Mutating a minibinder against the flagellar protein FliN

The target was the flagellar motor switch protein FliN from Paracoccus, taken as this sequence: MDLHQTVVTDNIPVEISVRIGRRRMTVAELSGLKEDDVLPLDQGVGDHVEICVGDHVIAYGELVADDDDGGRLMLRIVRAAGEAA

The starting design was a minibinder of 66 residues: PSDTVELEIDLPIRGGKAKLINTVIYRDENGKEFTRRYVSDVTTMEEFVELQKKFLKNAKEFVKEN

Here is the predicted structure of the unmutated complex.
């Protein structure tokens, strides 16, 4: 590794995966859902989404919209994982 | 025989750009598992909502195919 990588490079892009939710259901339940409704998803932690790097949850957040700018999708960090442990 | 469906919704973000990955996992009465993913760029909450409506429709269609 060259010295460039040992100096802080805060511009390195990191892929964060937001796990919005999951839901198991029967086929009959799927057929009953209307397309104008939000999918009912199970959340493991108080309706907050999990923010992950790889398979590791690093934080919890919520999806919000900027009402002034056409509802731009934004992620608000609520807390880091492991702080309450 | 219990046909089940699992829906998973993930939003990878890289360099301030989000992609929406919607995954449907169908398990038929024989226990065979079929998976399909739908990947879309997303910028606004309105786009996100519309993509989720499309995902529901696509998931229903995928289950009917199998």
């Amino acid at each position: 590794m060259d010295l460039h990588q040992t100096v802080v490079t805060d511009n390195i892009p990191v892929e964060i995966s937001v796990r919005i939710g999951r839901r198991r259901m029967t086929v009959a339940e799927l057929s009953g859902l209307k397309e104008d409704d939000v999918l009912p998803l199970d959340q493991g932690v108080g309706d907050h989404v999990e923010i992950c790097v790889g398979d590791h949850v690093i934080a919890y957040g919520e999806l919000v919209a900027d009402d002034d700018d056409g509802g731009r999708l934004m992620l608000r960090i609520v807390r880091a994982a492991g702080e309450a442990a | 025989p219990s046909d089940t469906v699992e829906l998973e919704i993930d939003l990878p973000i890289r360099g301030g750009k989000a992609k929406l990955i919607n995954t449907v996992i169908y398990r038929d009465e024989n226990g065979k598992e079929f998976t399909r993913r739908y990947v879309s760029d997303v910028t606004t909450m309105e786009e996100f909502v519309e993509l989720q409506k499309k995902f529901l429709k696509n998931a229903k269609e995928f289950v009917k195919e199998n």

All structures and binding effects described here came from computation, and none was measured. At the site, the binder's first strand ran alongside FliN residues I16 to M25, joined to them by backbone hydrogen bonds. The binder's helix lay against hydrophobic target residues, including I20, V27, L30, L33 and L73, and the loop leading into it met target G71 to L73. Each variant was made from the working design, the best found up to that point, and compared with it. All mutations were in the binder.

The first variant, L7F/I13A, was judged likely to be highly detrimental to binding relative to the starting design. L7 had rested on target M25 and shared a backbone hydrogen bond with target R23, while I13 had paired with target I16. The variant could not be placed reliably on FliN. A bulky ring at 7 or a shortened side chain at 13 may have unsettled the strand, and the pair was discarded.

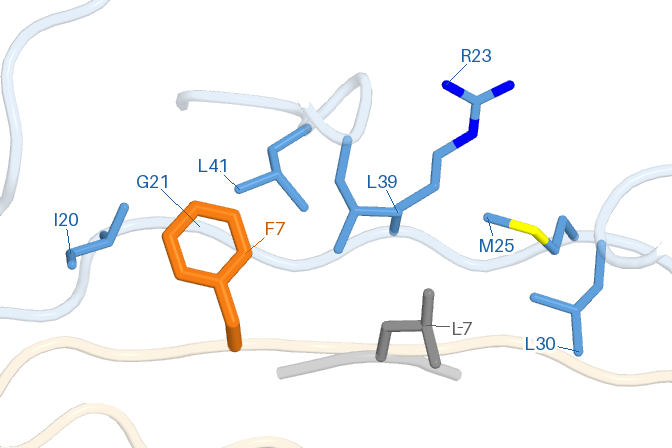
L7F is overlaid on the earlier pose near target R23, M25, L30 and L39, with the old side chain gray, the new one orange and target residues blue. The close-ups each come from a single predicted structure, whose polar contacts are dashed; the discussion ignores those that don't recur across predictions.

For the binder carrying D10V, predicted association was favored over the starting design. Aspartate and valine both only grazed target S17, V18 and R19, but elsewhere I13 gained packing against target I16, and F48 against target L63. Valine, branched at its beta carbon, suits a strand much better than aspartate does, so it may have helped by steadying the paired backbone. This variant became the working design.

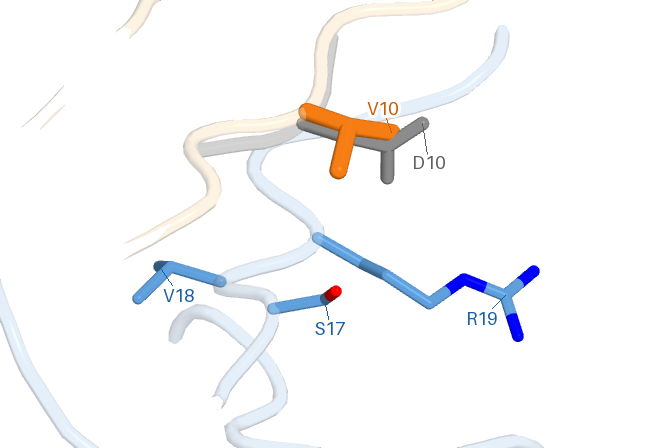
D10V is shown beside target S17, V18 and R19.

Modelling of E8I indicated greatly impaired binding. E8 had lain against target R22, and with isoleucine no dependable arrangement of the complex emerged. Removing a negative charge near an arginine may have mattered in this particular sequence, though that contact hardly explained so large an effect. The working design kept E8.

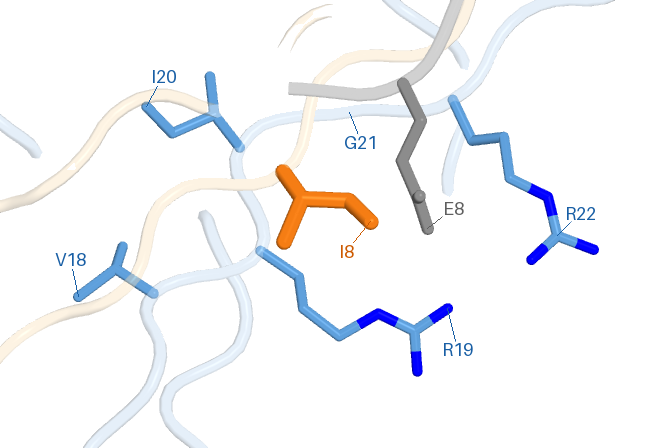
E8I is overlaid on the earlier pose beside target V18 to R22.

I9L/K60M was likely, by calculation, to be very harmful to binding compared with the working design. I9 had hydrogen-bonded to the backbone of target I20 and G21 and touched target I20 and L41, while K60, in the helix, had leaned on target L30 and S31. The variant's position was too uncertain to give new contacts. Neither mutation could be blamed separately, and both were dropped.

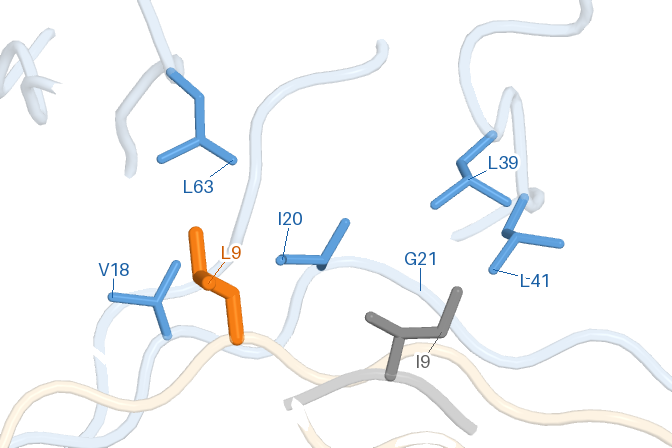
I9L is overlaid on the earlier pose among target I20, G21, L39 and L41.

With T43F/L56M, modelled association was on par with the working design. Loop residue 43 kept its hydrogen bond to target L73, a backbone interaction that either side chain could support. In the helix, M56 retained leucine's contact with target L33 and also reached target L39. The longer side chain brought no evident net gain, and neither mutation was kept.

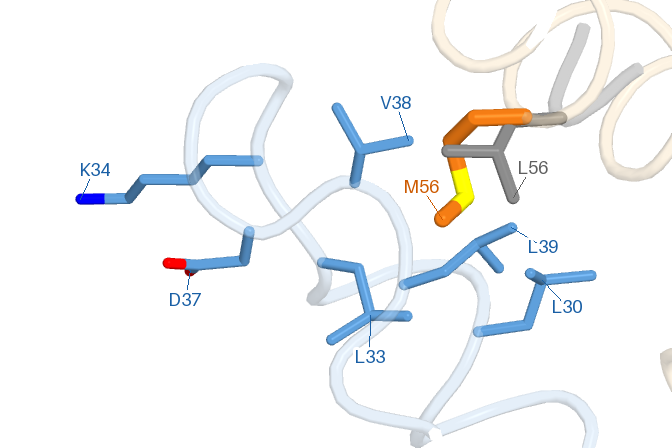
L56M is shown with target L33, K34, D37 and L39.

The prediction for E6W/I9S/I13K/R14L was impaired binding. W6 lay against target R22 and R24 but gave up the salt bridge from E6 to target R22. S9 preserved the backbone pairing while losing touch with target L41. K13 only brushed the target, and the backbone bond to target I16 passed to L14, which also met target V18 and L75. This suggested that the end of the strand had shifted to keep a hydrophobic residue facing FliN. Despite added contacts with target D37 to L39, the set was rejected.

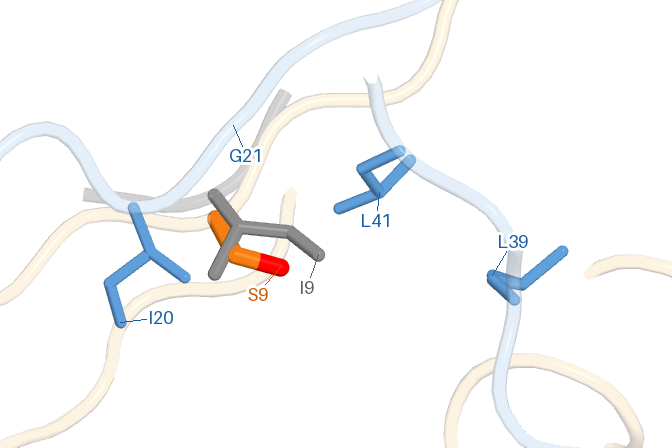
I9S is shown with target I20, G21, L39 and L41.

R14F/K60F was expected to be strongly detrimental relative to the working design. R14 had touched target E15, and K60 had touched target L30 and S31, but the variant had no trustworthy bound position and was set aside. Both replacements of K60 had now accompanied large losses, suggesting that lysine suited this spot, although neither had been made alone.

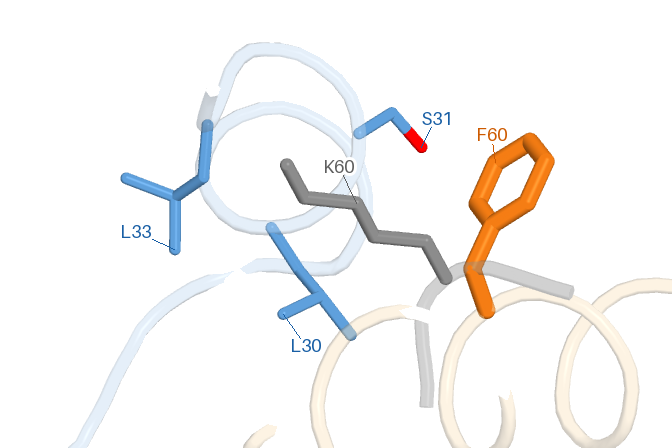
K60F is shown beside target L30, S31 and L33.

For L7I/I9D, computed association was favored over the working design. I7 kept the backbone bond to target R23 and the packing against target M25. D9 still paired with target I20 and G21 and rested on the former, but no longer reached target L41. Elsewhere, G16 gained a hydrogen bond to target R72, and L56 a contact with target K34. Isoleucine's preference for strands may have helped, but an aspartate beside hydrophobic residues offered no obvious advantage, and the contacts did not settle the cause. Both mutations were carried forward.

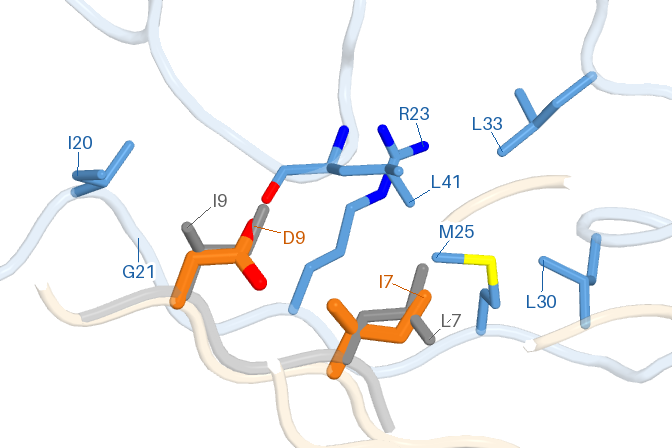
L7I and I9D are shown with target I20, G21, R23, M25 and L41.

Calculations on R14Q/G16R/F48L/L56V pointed to severely impaired binding. Q14 lost arginine's packing against target P13 and E15, and R16 lost glycine's hydrogen bond to target R72. In the helix, residue 48 exchanged target I20 and L63 for L73, and residue 56 exchanged target L33 and K34 for L39. D9 also stopped packing against target I20. Shrinking two hydrophobic side chains may have changed how the helix sat, though the mutations at 14 and 16 could also have contributed. None was retained.

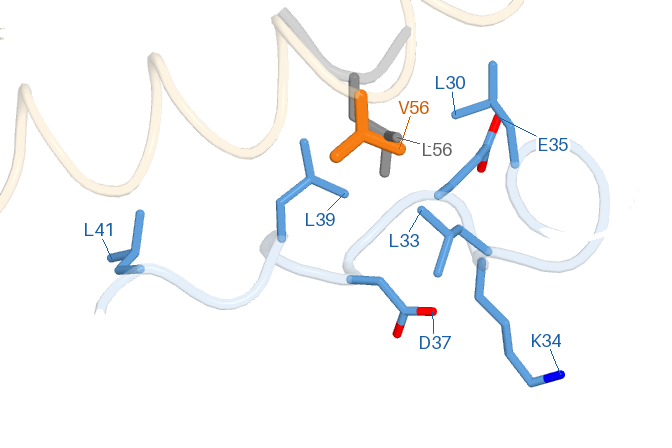
L56V is shown among target L33, K34, E35 and L39.

D3Y/V10I/V42Y/Q52I was predicted to be much worse for binding than the working design. Loop residues D3 and V42 had contacted target V27 and L73, respectively, whereas V10 had made only glancing contact and Q52 nothing persistent. No reliable complex was obtained. The tyrosines might have crowded the loop contacts, but this remained conjecture, and the variant was abandoned.

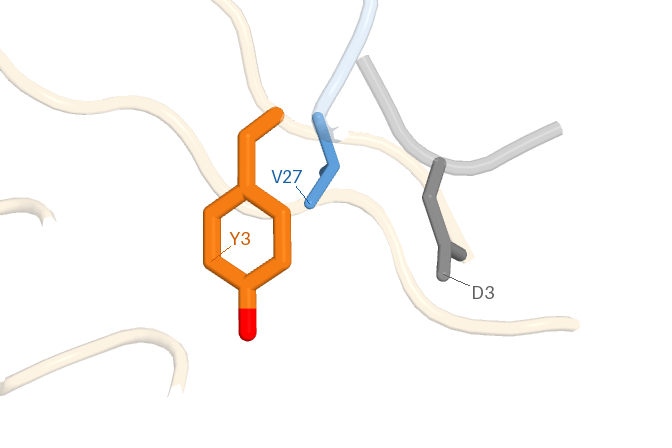
D3Y is overlaid on the earlier pose next to target V27.

For the binder carrying I13H/R14N, predicted association was heavily disfavored. I13 had both paired with and packed against target I16, and R14 had lain along target P13 and E15. The new residues could not be located with confidence, and the working design stood. Alanine, lysine and histidine at 13 had each appeared in a poorer variant, consistent with a need for a sizeable hydrophobic residue, though other mutations were always present.

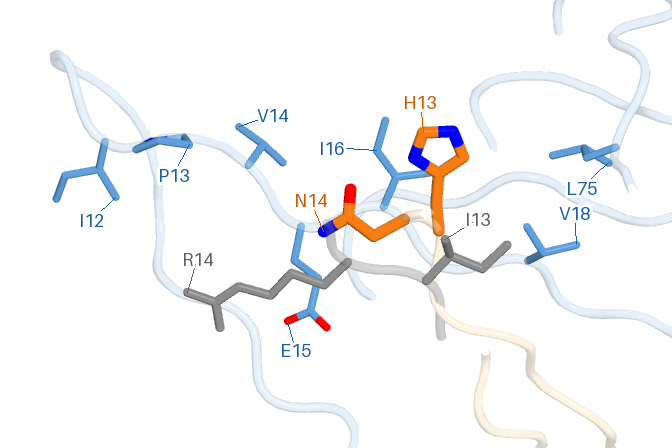
I13H and R14N are shown near target P13, V14, E15 and I16.

The model indicated impaired binding for T4V/V5I/R14F/K53R. Residue 4 stayed at the margin of the interface. I5 kept its backbone bond and its contact with target L30, but leaned on target M25 in place of V27. F14 added target V14 to the contacts arginine had made, residue 53 moved from target E35 to D36, and L56 lost target K34. No single rearrangement clearly accounted for the decline, and the mutations were dropped.

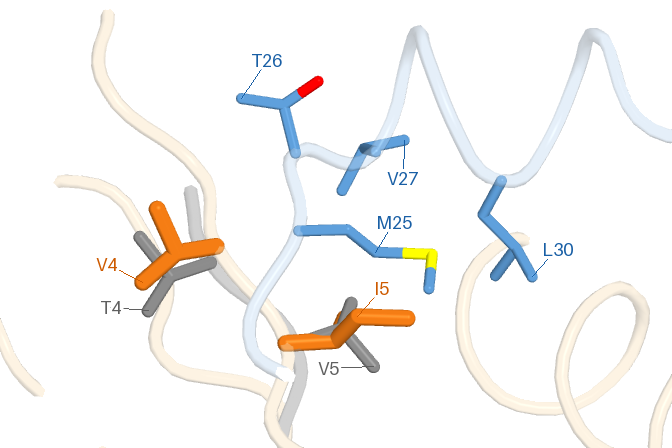
T4V and V5I are shown with target M25, T26, V27 and L30.

S2E/E8I/P12K/N22R was judged likely to benefit binding relative to the working design. P12 had merely touched target E15, whereas K12 formed a salt bridge with it and a hydrogen bond to target S17. E2 reached target T26, where serine had made no lasting contact, and I8 packed against target R22, which glutamate had by then only skimmed. Binder residue 22 remained off the interface. Nearby, I7 and D9 picked up target L39 and L41, respectively, although a few other contacts lapsed.

Lysine offered a plausible explanation, since it complemented the target's charge and replaced a proline, which fits poorly in strands, but its contribution was not isolated. All four mutations entered the working design. They included E8I, which alone had been very damaging in an earlier prediction, a reminder that a mutation's effect can depend on the surrounding sequence.

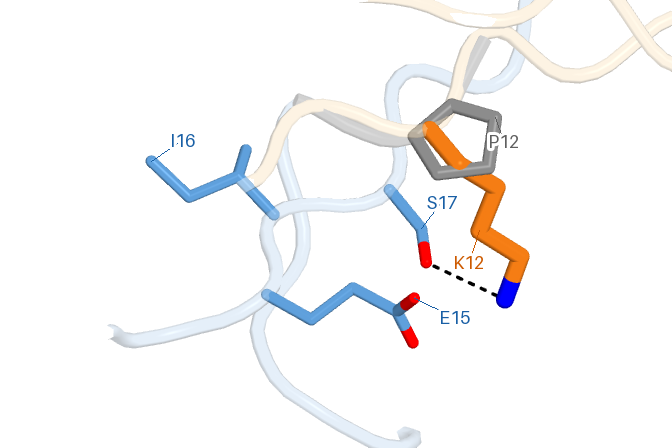
P12K is shown beside target E15, I16 and S17.

With R14L/R37Q, computed association was level with the new working design. Leucine lay against target P13 and E15 as arginine had, and residue 37 had no stable contact with FliN in either form. L11 lost its contact with target L73 at no apparent net cost. The pair was not adopted.

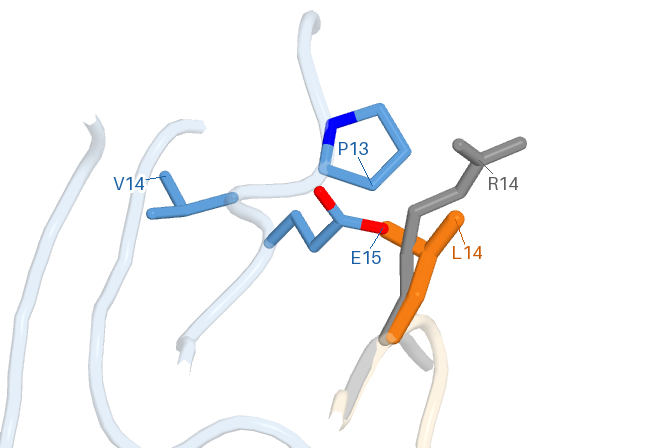
R14L is shown with target P13, V14 and E15.

Modelling of R14L alone gave essentially unaltered binding. The contacts with target P13 and E15 again survived, suggesting that arginine contributed through the nonpolar part of its side chain and that its charge was dispensable here, even beside a glutamate. R14 stayed in place.

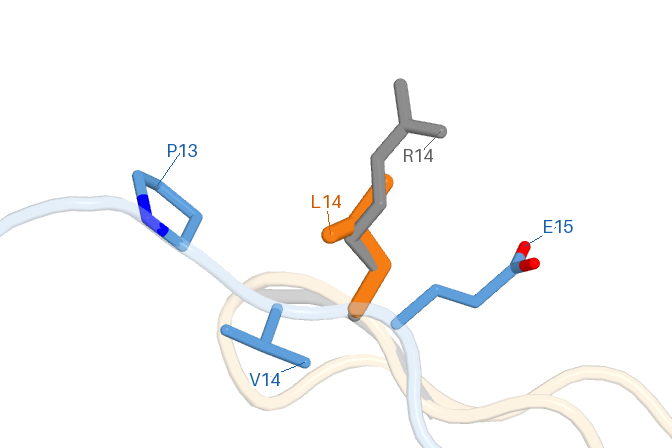
The single mutation R14L is shown beside target P13 to E15.

N58D was expected to be neutral for binding relative to the working design. Neither asparagine nor aspartate at this helix position engaged FliN consistently, which probably explained why the added charge made so little difference. The mutation was not kept.

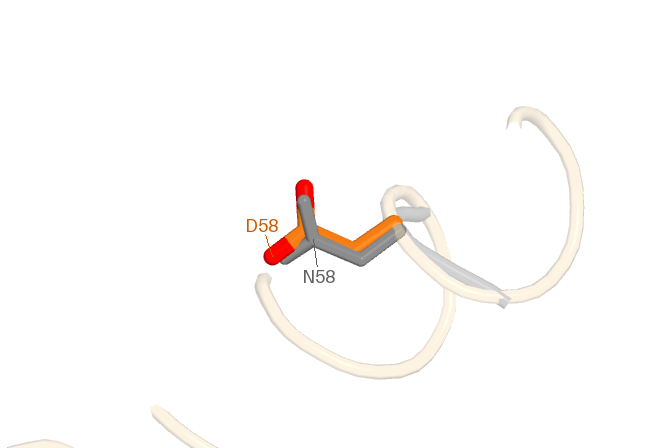
N58D is shown with no target residue close enough to be drawn.

For R14L/N30D, predicted association was comparable to that of the working design. L14 once more reproduced arginine's packing against target P13 and E15, while loop residue 30 had no regular partner on FliN before or after. The loss of a contact between Q52 and target V38 appeared tolerable, and the working design was left unchanged.

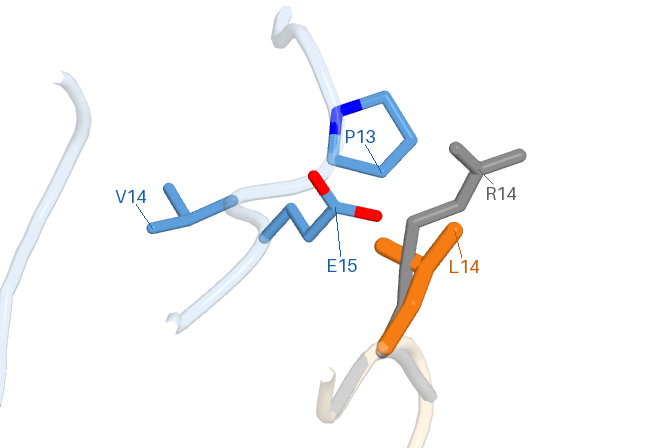
R14L, from R14L/N30D, is shown near target P13, V14 and E15.

The calculation for V49K returned roughly unchanged binding. V49, in the helix, had only brushed target V38, and lysine made no sustained contact, so there was presumably little to lose. It was not carried forward.

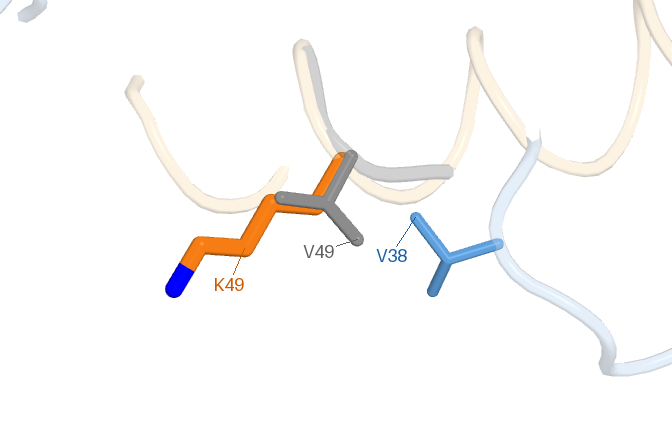
V49K is shown near target V38.

The best design overall carried S2E/L7I/E8I/I9D/D10V/P12K/N22R and was predicted to bind far better than the starting design, with a confidently modelled interface. Its sequence was: PEDTVEIIDVLKIRGGKAKLIRTVIYRDENGKEFTRRYVSDVTTMEEFVELQKKFLKNAKEFVKEN

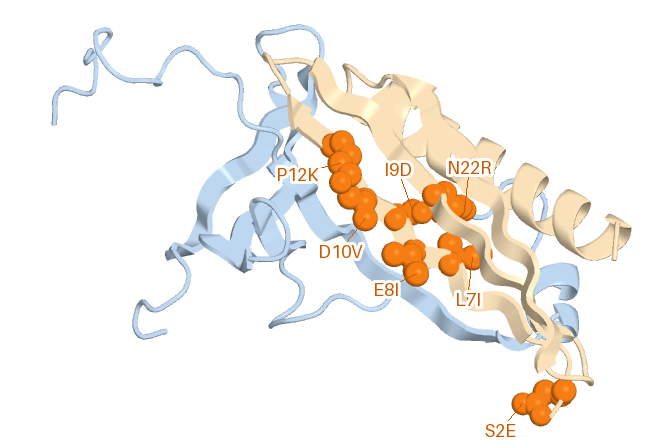
The whole final complex is shown with the target pale blue, the binder pale orange and the side chains that differ from the start as orange spheres.

Taken together, the predictions favored a binder that paired a strand with FliN, using the backbone of binder residues 3, 5, 7, 9, 11 and 13 to follow the target from V27 back to I16. Valine at 10, a good strand former, was the only gain traced to a single mutation. The preferred strand also had aliphatic residues at 5, 7, 11 and 13, and charges opposite to their partners, with E6 against target R22 and K12 against target E15. Position 9 accepted aspartate alongside L7I, and position 14 took leucine as readily as arginine.

Beyond the strand, the favored interface rested on the backbone bond from T43 to target L73 and on a hydrophobic helix face. M45 and F48 covered the patch around target L63 and L73, L56 met target L33, and V63 met target V27 and L30, while K60 hydrogen-bonded to the backbone of target L33. The predictions argued against an aromatic residue at 7, small or polar residues at 13, smaller side chains at 48 and 56, and replacement of K60, though each warning came from combined mutations. Changing the charge at 30, 37, 49 or 58, at or beyond the edge of the interface, offered no predicted advantage.